The binder covers a patch of a dodecin flavoprotein from Acidimicrobiales where a helix lies beside a beta strand. The helix presents a mix of charged and hydrophobic side chains, while the strand offers backbone groups for hydrogen bonding. The binder is a nanobody of 121 residues, and numbering runs sequentially along each chain.

Target: MSGKTYKKTNLIGESPDSIEAAVETALKRSAQKVRGQEWCEIKDIRANVNESGGVDMWQVELQVAFVVES

Starting design: QVQLVETGGGSVQAGDSLTLSCAASERISSILTMGWYRQVPGKEREPVAALGISTGSTNYADSVEGRFTISRDNAKNTMYLRMSSLKPEDTAVYYCAAMGLASILIYKRYWGQGTQVTVSS

Backbone model:
Amino acid sequence: MSGKTYKKTNLIGESPDSIEAAVETALKRSAQKVRGQEWCEIKDIRANVNESGGVDMWQVELQVAFVVES
Amino acid sequence: QVQLVETGGGSVQAGDSLTLSCAASERISSILTMGWYRQVPGKEREPVAALGISTGSTNYADSVEGRFTISRDNAKNTMYLRMSSLKPEDTAVYYCAAMGLASILIYKRYWGQGTQVTVSS
Repeated sequence: MSGKTYKKTNLIGESPDSIEAAVETALKRSAQKVRGQEWCEIKDIRANVNESGGVDMWQVELQVAFVVES
Repeated sequence: QVQLVETGGGSVQAGDSLTLSCAASERISSILTMGWYRQVPGKEREPVAALGISTGSTNYADSVEGRFTISRDNAKNTMYLRMSSLKPEDTAVYYCAAMGLASILIYKRYWGQGTQVTVSS
């Protein structure tokens, strides 16, 4: 197996529902513009919280690695 | 390290139905997405169907919309592709794929080894 070259793109996904939904939605939208997405790395997880102690919005900062076409 | 195993491939006639299954050799602790790709010799692997696990969102290639259905068994980490009204142009090696947790902050794409589907006219 020869080595591949990858490029990374930074994304911030949001969801009021969950961390996973935020990541999933971001990856789906990114896939509309790039091919060959192989992995992603979660770089930060944060949330807007309300006065009742609930979460209004999850934000997940991630890097998606995708293969560079030769 | 997770491996995906496809089953259910084979040879059928045009108009027939076939269901492919994909099971993980080990549990994937957190699966974000699962999907099916196919490849005809000499061509690039192309997406066929995808399922977002948390959102429930499905997506299909135009060429299979209305004929193929992706689903999963919530209890078993098993994904299915029901293929109906098969055409000779659906002949390909079908690969299962999943984006799953590989380490605490990394999601990686896992591929199966492929299963042949052959549709004769």

At the start, the binder's CDR1 and CDR2 loops meet the helix around target Glu24. In CDR3, binder Leu105, Tyr107 and Arg109 pair backbone to backbone with target Ile42, Cys40 and Glu38. All structures and effects described here are computed, not measured. Each variant is made from the best design so far, the template, and compared with it.

In this model, S54R+Y107V appears to make the nanobody a worse binder. In the template, binder Ser54 hydrogen-bonds to target Ser18 and Glu24, while binder Tyr107 rests against target Cys40 and Ile42. The variant cannot be placed reliably. Arginine may crowd the helix, or valine may be too small to replace the ring.

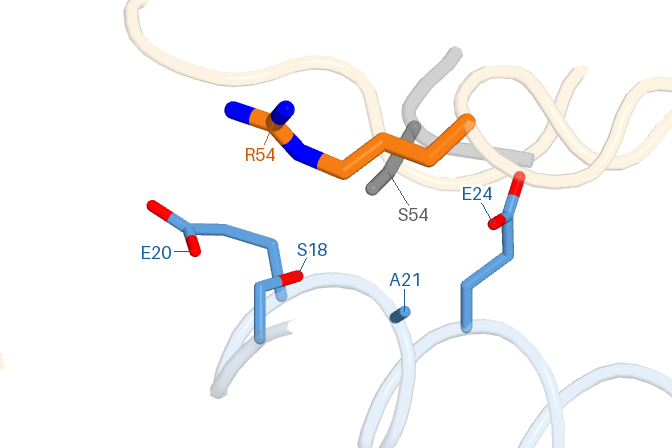
S54R beside target Ser18, Glu20, Ala21 and Glu24, with the old side chain gray, the new one orange and target residues blue. Only one of the repeated predictions is pictured each time, with dashes for its possible hydrogen bonds; the text follows the consensus of the predictions, so the two can differ.

With I104P+R109L, the complex is predicted to form more readily. Binder position 104 has no lasting contact before or after. Binder Leu109 gives up arginine's hydrogen bond to the backbone of target Gln37 but keeps the pairing and packing with Glu38. These contacts don't explain the gain, though proline might stiffen CDR3. Both changes enter the template.

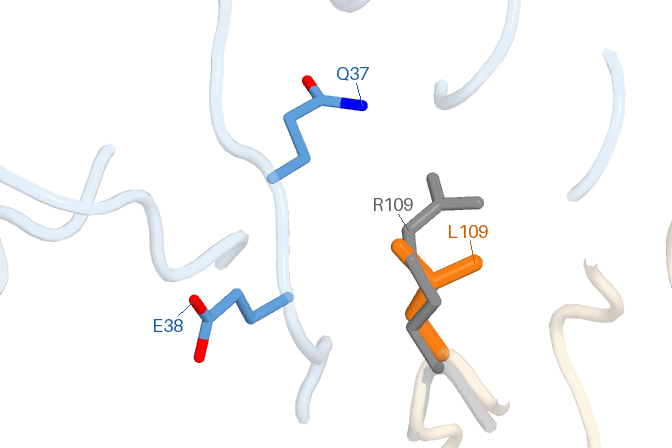
R109L next to target Gln37 and Glu38.

The computed result for T33W+S54A is weaker binding. Binder Thr33 only grazes target Glu24, and tryptophan finds no stable partner. Binder Ala54 loses the hydrogen bond to target Ser18 and adds packing against Ala21. New contacts elsewhere, with target Val23 and Leu27, apparently do not compensate.

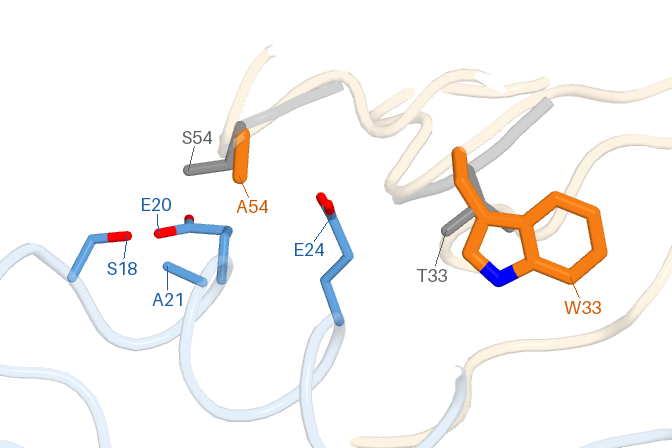
T33W and S54A with target Ser18, Glu20, Ala21 and Glu24.

L32K+L109E leaves the modelled binder far worse at binding. Binder Leu32 had nestled among target Glu20, Val23 and Glu24, and binder Leu109 against target Glu38. No trustworthy arrangement emerges for the variant. Lysine may be costly to bury, and glutamate could be repelled by target Glu38.

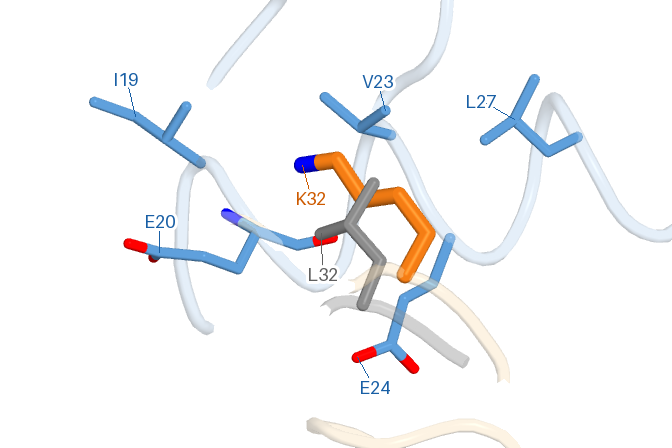
L32K, overlaid on the template's pose, near target Glu20, Val23, Glu24 and Leu27.

If the binder takes on T33K+S57Y, its complex is expected to form less readily. Binder Lys33 gains a hydrogen bond to target Gln37. At binder position 57, serine's hydrogen bond to target Lys28 gives way to tyrosine packing against Glu24 and Lys28. The added contacts may not repay the lost bond or the extra bulk.

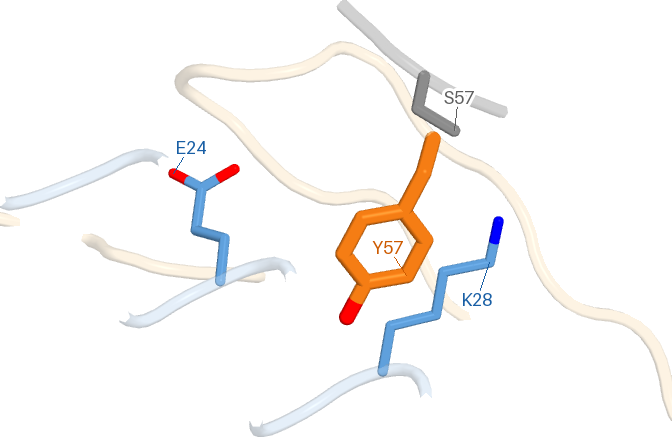
S57Y alongside target Glu24 and Lys28.

For S57T+Y107R+L109G, the prediction is much weaker binding. The original residues touch target Lys28, Cys40 and Glu38, respectively, and the variant has no dependable binding position. Putting a charge in place of the ring and flexible glycine in place of leucine could undermine the strand pairing.

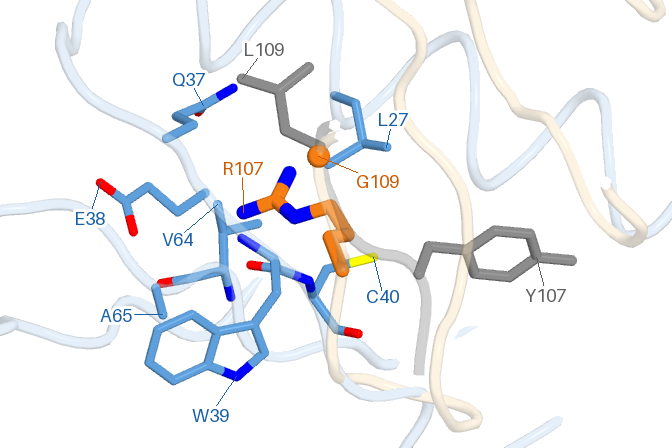
Y107R and L109G, overlaid on the template's pose, near target Glu38, Trp39 and Cys40.

In the model, I53F+S54A+I106V appears to improve binding. Binder Phe53 and Ala54 keep their backbone hydrogen bonds to target Glu24, and the alanine trades the bond to target Ser18 for packing against Ala21. Binder residue 106 shifts from target Glu41 to Trp39. Binder Thr33 and Tyr107 also settle against target Glu24 and Val23, respectively, suggesting a snugger fit on the helix. All three changes are carried forward.

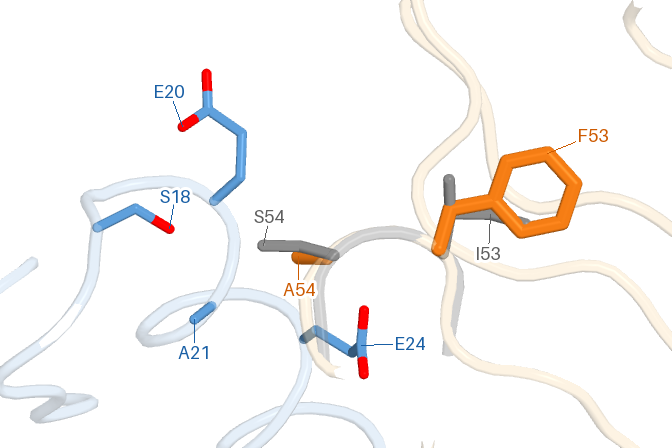
I53F and S54A with target Ser18, Glu20, Ala21 and Glu24.

After M34I+G100A, the complex is predicted to form about as readily as before. Neither binder position holds a contact with the target in either form, which may be why these modest changes are tolerated. The template stays as it is.

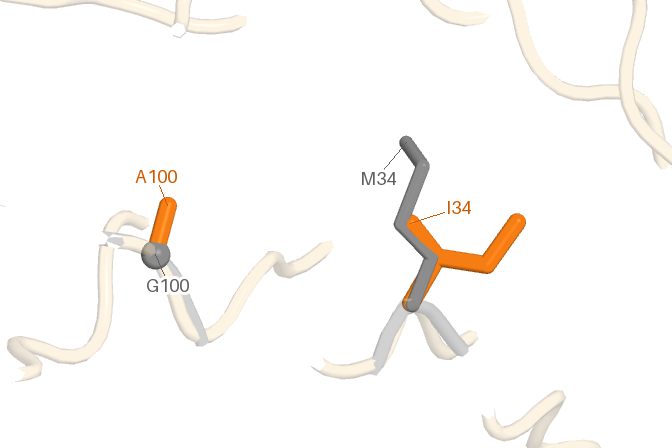
M34I and G100A, with no target residue close enough to draw.

Computed binding for G52R+F53G+Y107H is much weaker. In the template, binder Gly52 brushes target Glu24, which the backbone of binder Phe53 hydrogen-bonds, and binder Tyr107 lies against target Val23 and Cys40. The variant's placement is uncertain. Arginine may not fit, a new glycine may loosen CDR2, and histidine offers a smaller, more polar ring.

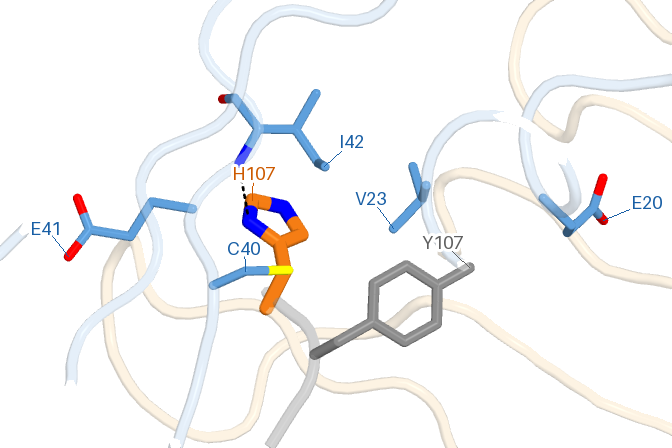
Y107H near target Val23, Cys40 and Ile42.

T33W+A54S makes the nanobody a poorer binder in the model. Binder Ser54 adds a hydrogen bond to the backbone of target Ala21, and binder Met99 reaches target Leu27. Tryptophan, however, loses threonine's packing against target Glu24, a plausible source of the decline.

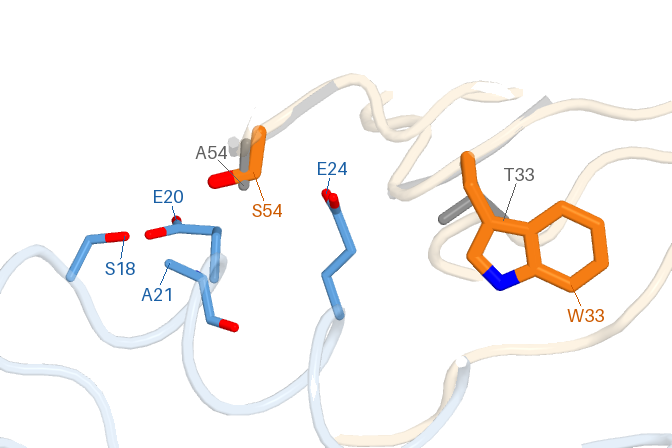
T33W and A54S with target Ser18, Glu20, Ala21 and Glu24.

With G52L+K108P, the complex is expected to form far less readily. Binder Gly52 had sat close to target Glu24, and binder Lys108 against target Trp39, but the variant finds no convincing pose. Leucine could crowd the helix, while proline could distort the stretch of CDR3 that pairs with the target strand.

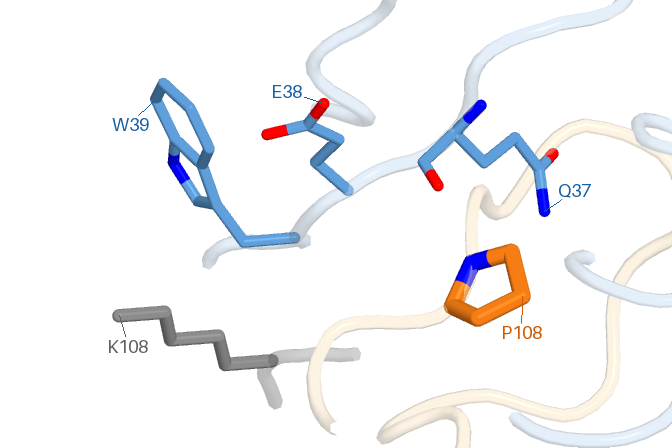
K108P, overlaid on the template's pose, beside target Gln37, Glu38 and Trp39.

The calculation for V106P+Y107R+L109D gives much weaker binding. The replaced residues lie along target Trp39, Cys40 and Glu38, and the new contacts cannot be read reliably. Proline and aspartate both tend to disfavor strands, and aspartate would bring a negative charge near target Glu38, so disrupted pairing is a reasonable guess.

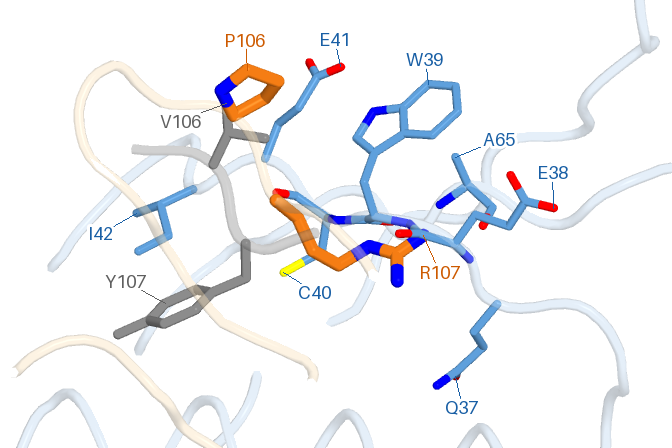
V106P and Y107R, overlaid on the template's pose, along target Gln37 to Ile42.

In this model, G52E+V106K+Y107F appears to leave the binder far worse off. Without a credible pose, the old contacts are the only guide. Glutamate would sit near the like-charged target Glu24, lysine replaces a compact hydrophobic partner for target Trp39, and phenylalanine removes the hydroxyl from the ring beside target Val23. Any of these could contribute.

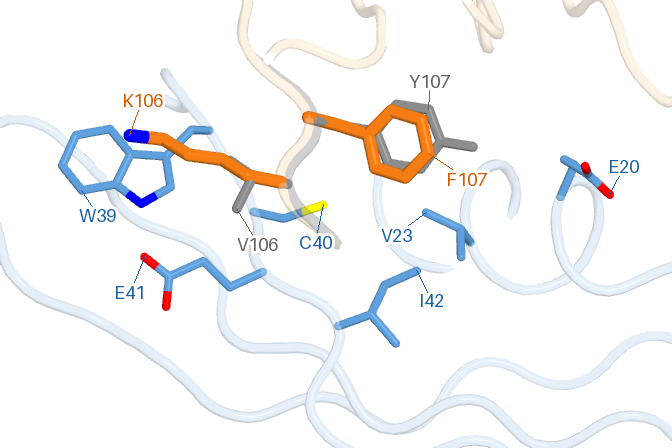
V106K and Y107F near target Val23, Trp39, Cys40 and Glu41.

If the binder acquires T58I+A102E, its complex is predicted to form more readily. Neither position keeps in touch with the target before or after, but binder Met99 now leans on target Leu27. The benefit is presumably indirect, perhaps through loop shape. Both changes join the template.

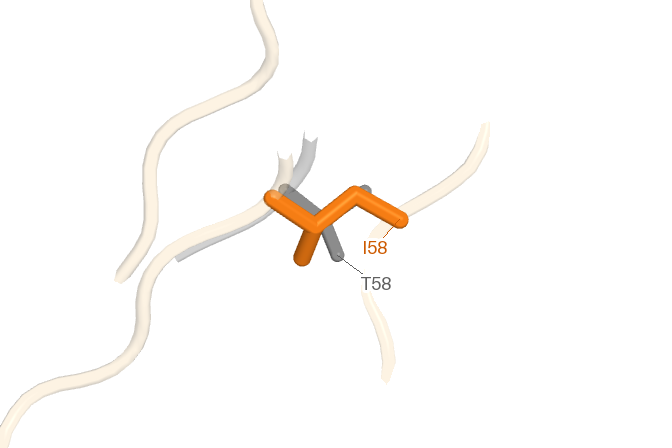
T58I, with no target residue close enough to draw.

T33W+M34I is computed to weaken binding. Binder residue 33 again loses its packing against target Glu24, while residue 34 stays out of contact. Since M34I was tolerated alongside G100A, and T33W has fared worse with each partner, tryptophan is the likelier cause.

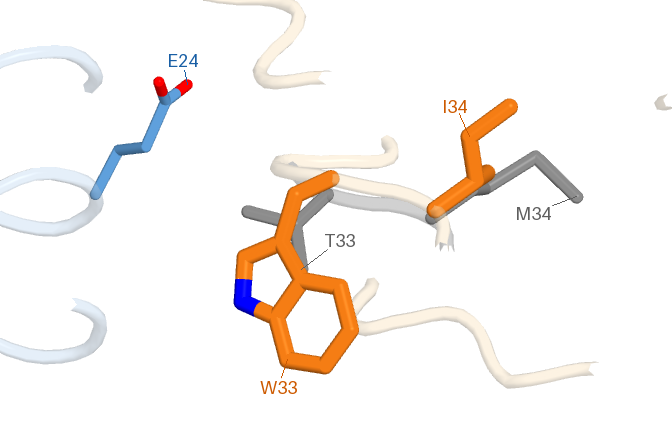
T33W and M34I with target Glu24.

L32Y+Y107L+K108E appears to make the modelled nanobody a far worse binder. Binder Tyr32 keeps target Glu20 and Val23 but loses Glu24. Binder Leu107 still pairs with target Cys40 but no longer reaches Val23, and binder residue 108 only skims target Glu38 and Trp39 in either form. Binder Met99 and Val106 also lose their hold on target Leu27 and Trp39. Backbone pairing seems to need the support of the surrounding side chains.

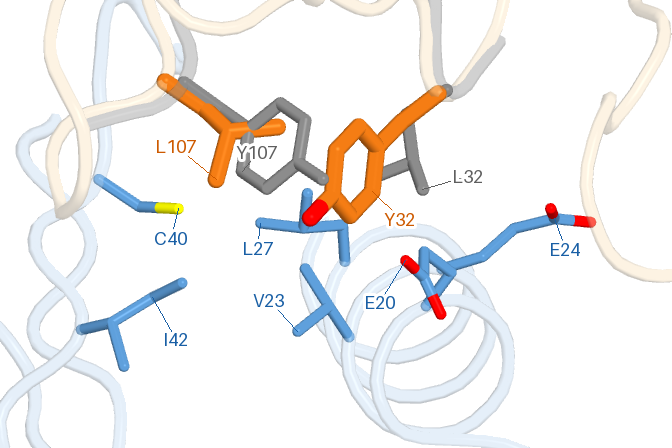
L32Y and Y107L among target Glu20, Val23, Glu24 and Cys40.

With V106I+L109R, the complex is expected to form about as readily as the template's. Both changes restore starting residues. Binder Ile106 keeps the contact with target Trp39, and binder Arg109 regains its bond to the backbone of target Gln37, while binder Met99 slips off target Leu27. This hints that the earlier gains owed more to the accompanying changes. The template is kept.

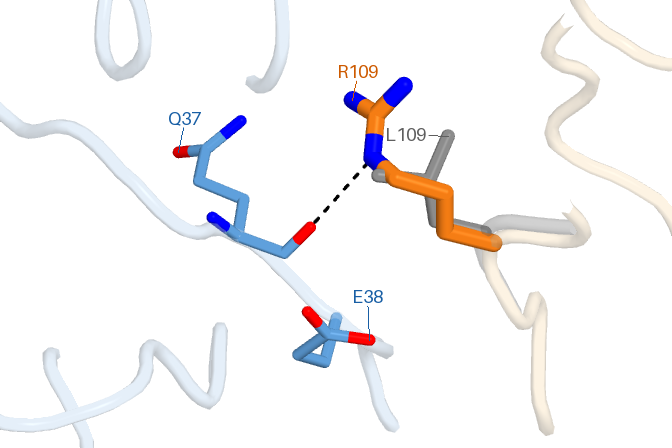
L109R next to target Gln37 and Glu38.

The best design overall carries I53F+S54A+T58I+A102E+I104P+I106V+R109L. It is predicted to bind far better than the starting design, with moderate confidence in the modelled interface.

Final design: QVQLVETGGGSVQAGDSLTLSCAASERISSILTMGWYRQVPGKEREPVAALGFATGSINYADSVEGRFTISRDNAKNTMYLRMSSLKPEDTAVYYCAAMGLESPLVYKLYWGQGTQVTVSS

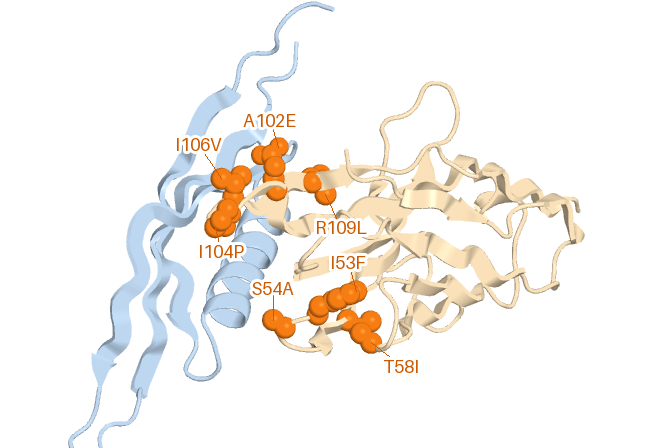
The whole final complex, with the target pale blue, the binder pale orange and side chains that differ from the start as orange spheres.

The predictions favor a binder that holds the strand and helix together. Along the strand, binder residues 105, 107 and 109 pair with target Ile42, Cys40 and Glu38. Leucine serves at 105, valine or isoleucine at 106, and leucine or arginine at 109. Tyrosine is the safest choice at 107, where it spans target Cys40 and Val23: every variant replacing it fares worse, although each has other changes too.

On the helix, the favored arrangement surrounds target Glu24 with hydrogen bonds from binder residues 53 to 55, with leucine packing at binder position 32 and small residues at 33, 52 and 54. Binder Met99 covers target Leu27, binder Asn59 hydrogen-bonds to target Lys28, and binder Glu44 forms a salt bridge with target Arg35, though none of these is varied. With the caution that changes always come in groups, the predictions argue against bulky residues at binder positions 33 and 52, lysine or tyrosine at 32, proline at 106 or 108, and glycine or an acidic side chain at 109.